# Side-chain preferences of an antibody Fv modelled against Sm D2

The starting design is an antibody Fv set against small nuclear ribonucleoprotein Sm D2 from Taphrinomycotina. All structures and effects on binding described here are computed, and none has been measured.

Target sequence: MADLVNKPKGELTEAELARLEEYEFSSGPLSVLQQAVKNHDQVLINCRNNKKLLARVKAFDRHSNMVLENVKEMWTERRKTSSGKKGKPINRDRFISKMFLRGDGVVLVVRIPS

Starting design: VH: EVQLQQSGPELEKPGASVKISCMASGYDFTNYLMNWVKQSNGKSLEWIGNILPDIDLIRYNQKFKDKATLTVDKSSSTAYMQLKSLTSEDSAVYYCARRELERNPPSNPEYWGQGTSVTVSS VL: DIVMTQSPATLSVTPGDRVSLSCRASQSIDNNLHWYQQKSHESPRLLIKYTLNSGIPSRFSGSGSGSDFTLSINSVEPEDVGVYYCQNPKVLPTTFGSGTKLEIK

In silico complex, binder last:
Amino acid sequence: MADLVNKPKGELTEAELARLEEYEFSSGPLSVLQQAVKNHDQVLINCRNNKKLLARVKAFDRHSNMVLENVKEMWTERRKTSSGKKGKPINRDRFISKMFLRGDGVVLVVRIPS
Amino acid sequence: EVQLQQSGPELEKPGASVKISCMASGYDFTNYLMNWVKQSNGKSLEWIGNILPDIDLIRYNQKFKDKATLTVDKSSSTAYMQLKSLTSEDSAVYYCARRELERNPPSNPEYWGQGTSVTVSS
Amino acid sequence: DIVMTQSPATLSVTPGDRVSLSCRASQSIDNNLHWYQQKSHESPRLLIKYTLNSGIPSRFSGSGSGSDFTLSINSVEPEDVGVYYCQNPKVLPTTFGSGTKLEIK
């Protein structure tokens, strides 16, 4: 496996590319998502728009683009009072039955283990 | 350094309630699961439930759903477990344990409190 | 609930022995198994987490998949005395085995 990781991808056979991809998904940085799909675990996703998603991952790719199901989208709002001071934070959420999430909007993905 | 400091031993009568605390230090309290585990007779281990303070996600073992209540105080980084309607079967050592969320890349550390002995006299 | 069955209940050994502790799940948990060590008057300690052995002596190793798992100690030392628990971490409620007590003769 180390030899395949160090070769340019243009020099790999189709079989070698398949083995490299399996390695990247099973033991590389994307293993969190692969385990979440395999085990049907919920994940918590911090997004760049300061929203958090509690969801199950139906599918993903190597760029962290994701198809999510049963999504609880969560965020915190602060409203200014009539005096201009920040009010107390208000936690909001909404349910999204299915959504696509672009990988470039992802800051952090954690798997919530059983 | 990560530490979980639990409250001291409890001696209670049947029918009473007890609230065990687990004060966390050395890490960001809100971003990790806090688990609670019961150990009976110094050997049987049973998972009670967990709580993720960041989003108030609480999961219970169905066996303990009507016995235990899990809460947190984020400002003091303290997790609590309340046991109600105590019986002699609730006599045990109770542990809090921090379980890391699975991340990218993976991390493995798991930390346990020292345990809290609860004794229910007849 | 997934029942975790450990054997033997007690294992008496001499330092230097190679030993194996067995754990069987009532249904497949793939390779999702944790091993804990608990010494007298201490909290449990995570020893092995499915594919990673972090911060533990190299003499400990875990093997198995599906429903049958083994913790191996290739040369028992006196400080290894204690109770060893397996755990199903995969499906809620997470469950523990009844434990194997390791003793030195």

Numbering runs sequentially along each chain and follows no antibody scheme. The Fv sits mainly on the target's C-terminal segment, V110 to S114. In CDR-H3, VH L101 packs against target V110 and I112, VH R103 touches V110, and VH E102 joins R111 through a main-chain hydrogen bond and a salt bridge. VH L33 and R59 engage target P113, while VL K90 and L92 meet S114. In CDR-H2, VH I55 covers target L44, L54 and M74, VH L57 rests on I112, and VH D54 pairs with K52.

Each mutant is built on, and compared with, the best design so far, termed the reference.

## 1. VH L101→V

Computationally, the mutant carrying VH L101→V binds less favorably than the reference. The leucine spans target V110 and I112, and valine is one carbon shorter. The mutant yields no reliable pose, so poorer reach into this hydrophobic patch is only a possible explanation. The starting design remains the reference.

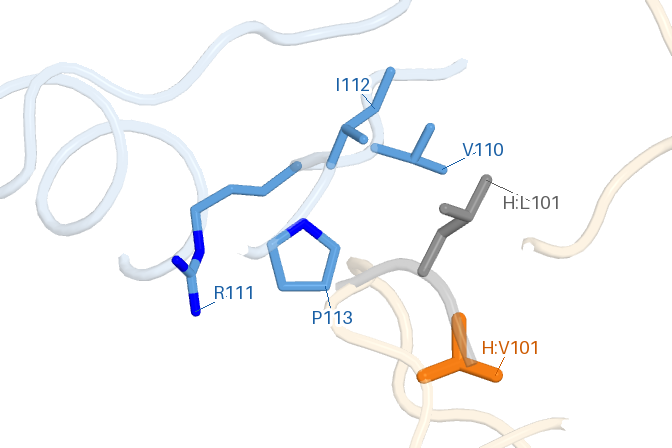
VH L101→V, laid onto the earlier design's pose near target V110 to P113, with the old side chain gray, the new one orange and the target blue. Here and below, any dashes link polar atoms that lie close in one sampled model; the text follows the consensus of the predictions, so the two can differ.

## 2. VL K90→E

The predicted reading of VL K90→E is a loss in affinity. The lysine, in CDR-L3, bonds to target S114 through its main chain, which glutamate could also do, yet the mutant cannot be placed with confidence. A negative charge may be unwelcome near the target's C-terminus and D41. The lysine is kept.

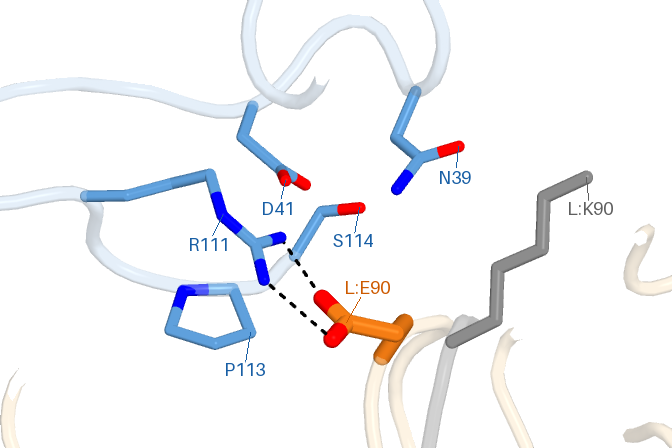
VL K90→E with target N39, D41, R111, P113 and S114.

## 3. VL P89→R

According to the model, VL P89→R greatly enhances recognition of the target. The CDR-L3 proline only grazes target S114, whereas arginine hydrogen-bonds to its backbone. Further contacts appear between VH L33 and target I112, and between VL T94 and S114. A long, positively charged donor plausibly suits the end of the target chain, and removing proline may also let the loop settle differently. This mutant becomes the reference.

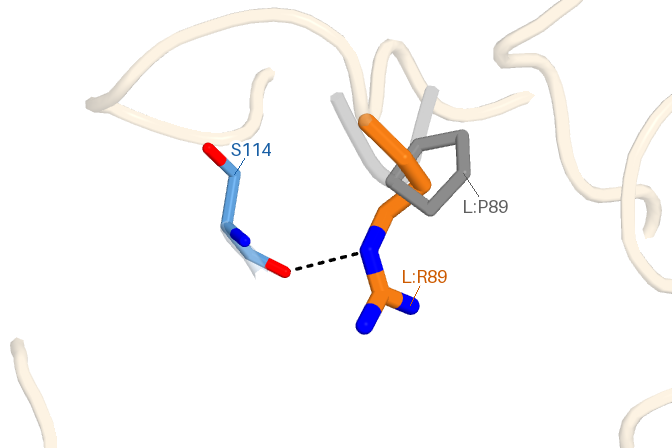
VL P89→R beside target S114.

## 4. VH L101→V

With VL R89 in place, the computed effect of VH L101→V on binding is a reduction. Valine keeps the contact with target V110 but loses I112, and a hydrogen bond that the reference makes from VL Y50 to target R111 also disappears. The shorter side chain seems to support this strand less well in this background. The leucine stays.

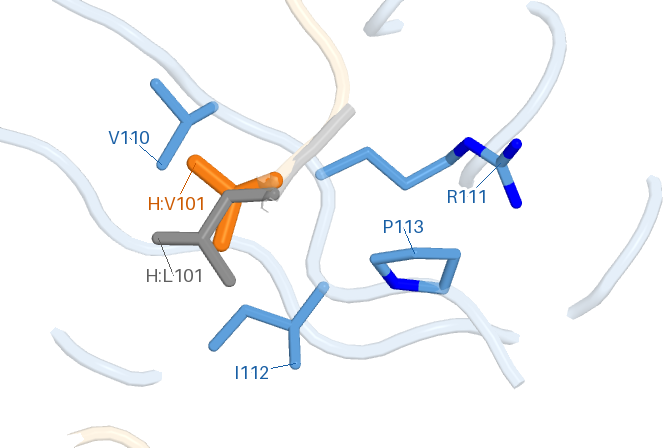
VH L101→V against target V110, R111, I112 and P113.

## 5. VH R99→Q

The next mutation, VH R99→Q, is predicted to help binding. Both arginine and glutamine at this CDR-H3 position hydrogen-bond to the backbone of target S114, so the contacts alone do not explain the gain. Since VL R89 engages the same residue, a smaller, neutral donor may relieve crowding or repulsion between two arginines. The reference now carries VL P89→R + VH R99→Q.

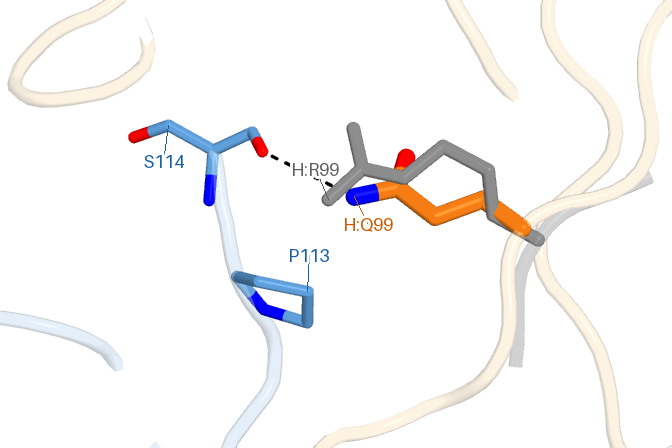
VH R99→Q near target P113 and S114.

## 6. VL V91→T

VL V91→T is expected to make the Fv neither a tighter nor a looser binder. Threonine resembles valine in shape but exchanges a methyl group for a hydroxyl. Both only brush target S114, and the hydroxyl gains no partner on the target. The mutation is not carried forward.

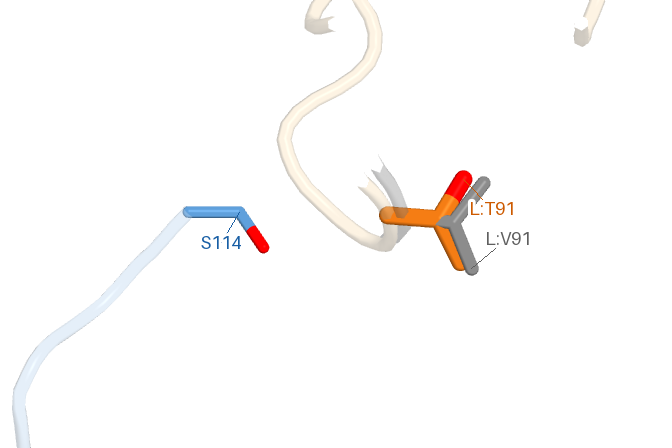
VL V91→T beside target S114.

## 7. VH L101→V

In the background containing VH Q99, the mutant carrying VH L101→V is computed to bind comparably to the reference. Valine again holds target V110 and gives up I112, this time without an evident penalty. Perhaps the improved arrangement around S114 makes that contact less critical. Valine offers no advantage, however, and leucine is retained.

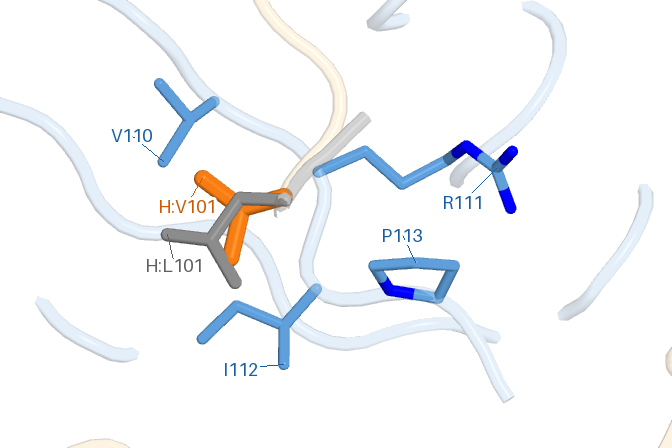
VH L101→V alongside target V110 to P113.

## 8. VH E102→Q

For VH E102→Q, the prediction is no real difference in affinity. In the current reference, the glutamate packs against target R111 and P113 and bonds to R111 backbone to backbone, without the starting design's salt bridge. Glutamine preserves the main-chain bond and the packing on R111, loses P113 and adds a hydrogen bond to R111. The negative charge therefore appears dispensable. The reference is unchanged.

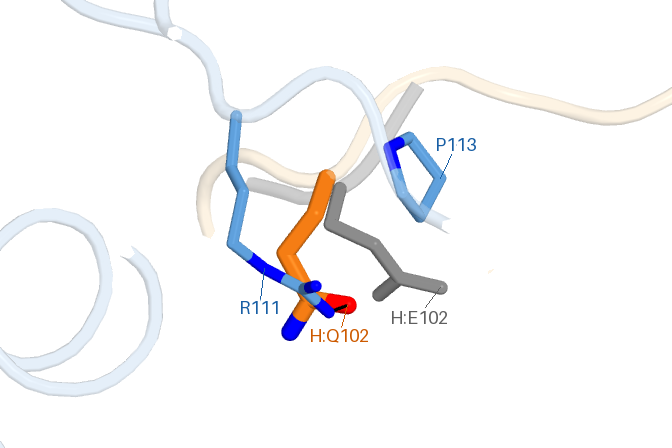
VH E102→Q with target R111 and P113.

## 9. VL V91→L

In the model, VL V91→L probably leaves recognition of the target intact. The larger leucine makes no more than the glancing contact with target S114 that valine does. Taken with the threonine mutant, this suggests a peripheral position where modest changes in size or polarity matter little. Valine remains.

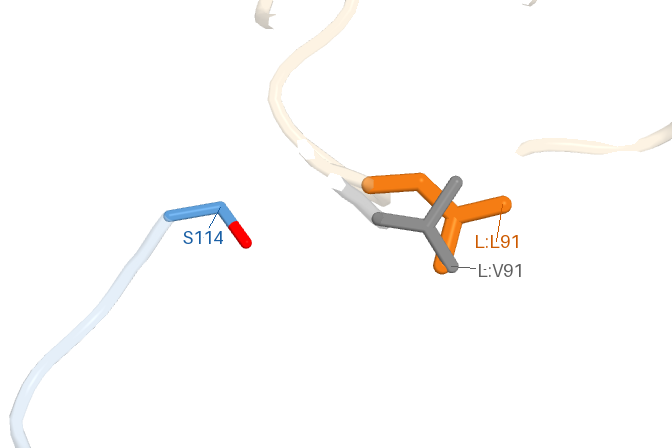
VL V91→L next to target S114.

## 10. VH L101→H

The predicted effect of VH L101→H on binding is a large reduction. Histidine touches target V110 but not I112. Valine loses the same contact at no evident cost in this background, so that loss cannot be the whole explanation. More likely, a flat, polar ring fits poorly against the aliphatic patch and is costly to bury there. The mutation is discarded.

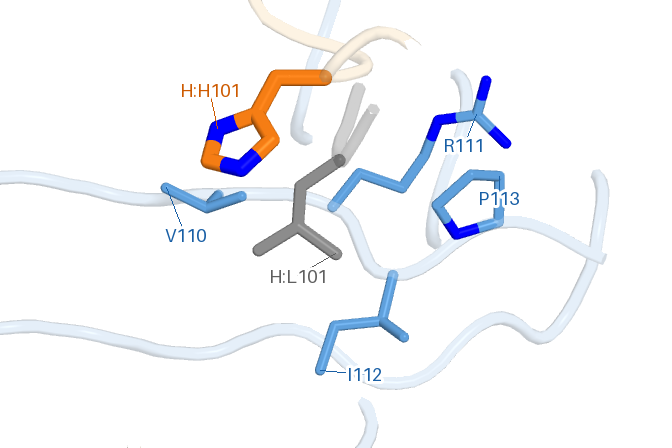
VH L101→H facing target V110, R111, I112 and P113.

## 11. VH N104→E

The mutation VH N104→E is not expected to change binding. In the reference, this CDR-H3 asparagine hydrogen-bonds to the backbone of target S27. Glutamate, which has no side-chain donor, instead lies against target G28 and P29. The new packing may offset the lost bond, or neither may contribute much. The asparagine is kept.

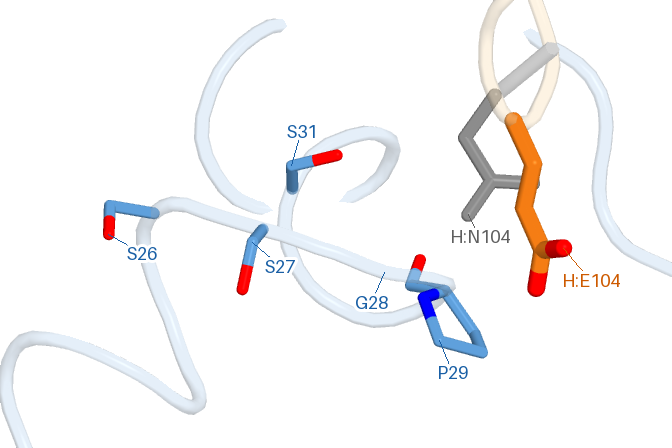
VH N104→E near target S26, S27, G28, P29 and S31.

## 12. VH L57→V

VH L57→V likely makes the Fv a looser binder, according to the prediction. In the reference, this CDR-H2 leucine bridges target L54 and I112, while valine reaches only L54. The extra length appears useful for linking the hydrophobic surface under CDR-H2 to the C-terminal strand. The reference keeps its leucine.

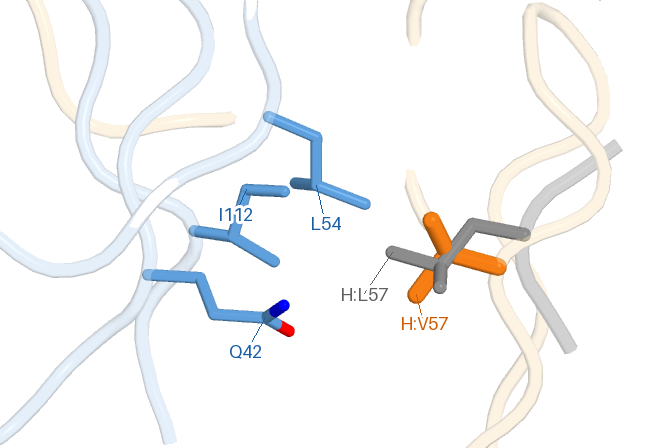
VH L57→V with target Q42, L54 and I112.

## 13. VL N32→L

Computationally, the mutant carrying VL N32→L binds about as well as the reference. This CDR-L1 position only skims target N39, whether it holds asparagine or leucine. A slight contact with a polar residue presumably gives leucine little hydrophobic surface to bury. The mutation is not adopted.

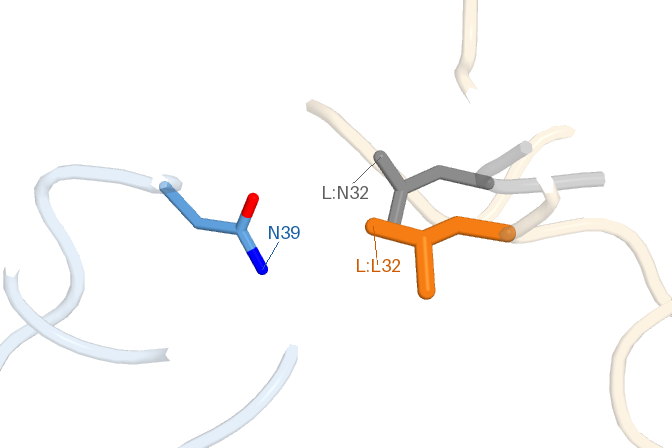
VL N32→L beside target N39.

## 14. VH I55→V

The modelled reading of VH I55→V is essentially unchanged affinity. Isoleucine covers target L44, L54 and M74. Valine keeps L44 and M74, loses L54 and forms a hydrogen bond from its main chain to target K72, while VH L52 gains contact with target I112. These small adjustments may compensate for the missing methyl group. Isoleucine stays in the reference.

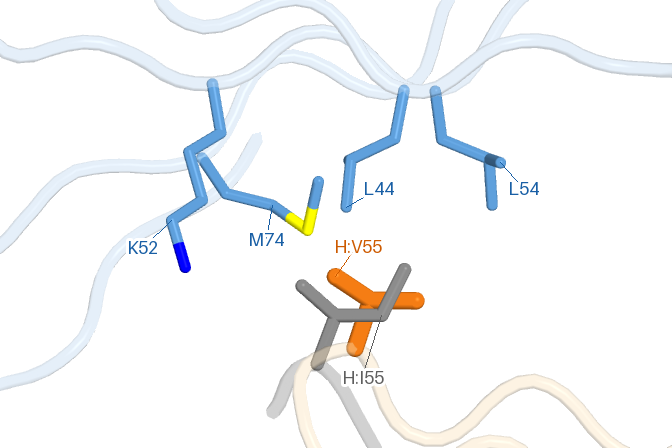
VH I55→V among target L44, K52, L54 and M74.

## 15. VL Y50→F

According to the model, VL Y50→F probably preserves recognition of the target. Removing the hydroxyl from this CDR-L2 tyrosine abolishes its hydrogen bond to target R111, and phenylalanine makes no persistent contact. The bond thus seems to add little, which also weakens it as an explanation for the decline in mutant 4. The tyrosine is retained.

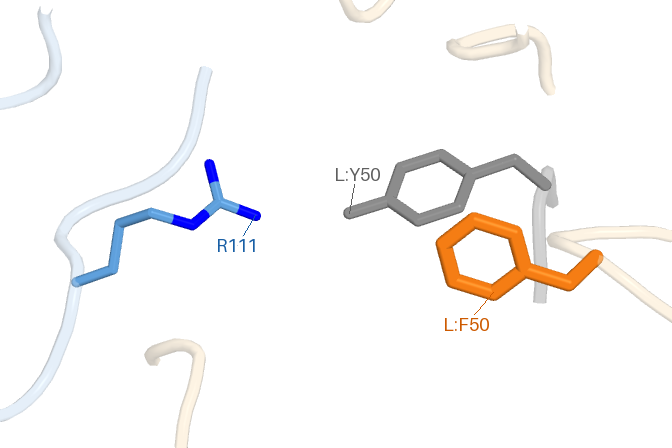
VL Y50→F near target R111.

## 16. VH I55→W

The computed effect of VH I55→W on binding is neutral. Tryptophan leaves target L44 and L54, keeps M74 and extends to W75, N91 and R92. Meanwhile, VH L57 loses its contact with target I112. The large ring seems to trade one surface for another, which may offset a loss that accompanies weaker predicted binding in mutant 12. The reference stands.

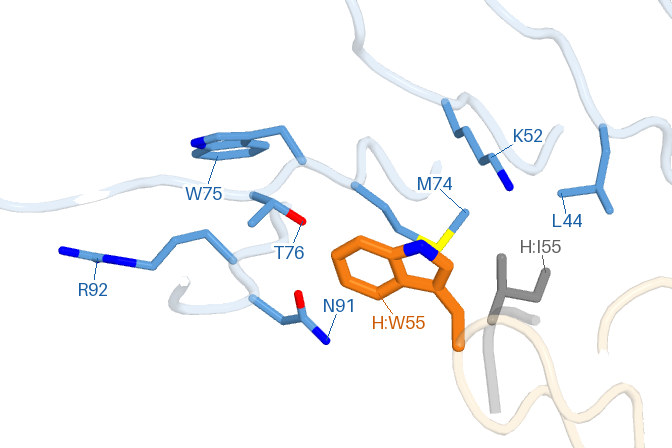
VH I55→W with target L44, K52, M74, W75, T76, N91 and R92.

## What the target asks of a binder

The best design overall carries VL P89→R + VH R99→Q. It is predicted to bind far better than the starting design, although its modelled interface is only moderately certain.

Final design: VH: EVQLQQSGPELEKPGASVKISCMASGYDFTNYLMNWVKQSNGKSLEWIGNILPDIDLIRYNQKFKDKATLTVDKSSSTAYMQLKSLTSEDSAVYYCARQELERNPPSNPEYWGQGTSVTVSS VL: DIVMTQSPATLSVTPGDRVSLSCRASQSIDNNLHWYQQKSHESPRLLIKYTLNSGIPSRFSGSGSGSDFTLSINSVEPEDVGVYYCQNRKVLPTTFGSGTKLEIK

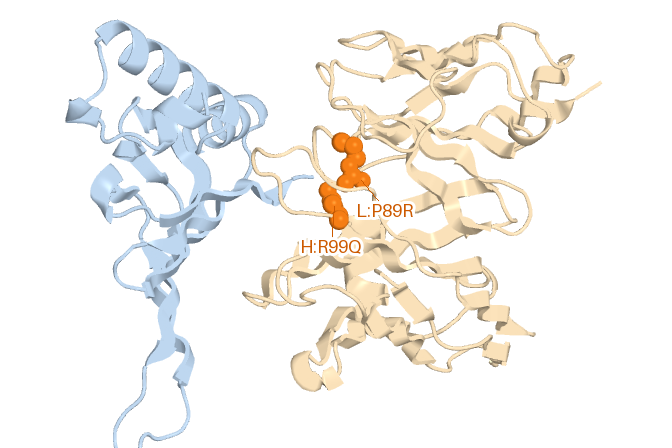
The whole final complex, with the target pale blue, the binder pale orange and the side chains that differ from the start as orange spheres.

The predictions favor a binder that holds the target's C-terminal segment with both polar and aliphatic contacts. Both improvements involve hydrogen-bond donors at the backbone of target S114, with arginine preferred to proline at VL 89 and, once that is present, glutamine preferred to arginine at VH 99. Along the strand, the model favors leucine at VH 101, across target V110 and I112, and at VH 57, across L54 and I112. The main-chain bond from VH 102 to target R111 persists with either glutamate or glutamine.

There is more latitude at VH 55, where hydrophobic side chains from valine to tryptophan give similar predicted binding. The substitutions tried at VH 104 and at VL 32, 50 and 91 likewise change little. The predictions argue most strongly against histidine at VH 101. They also disfavor valine at VH 57 and, in the starting background, glutamate at VL 90. Valine at VH 101 is tolerated only in the most improved background and never outperforms leucine.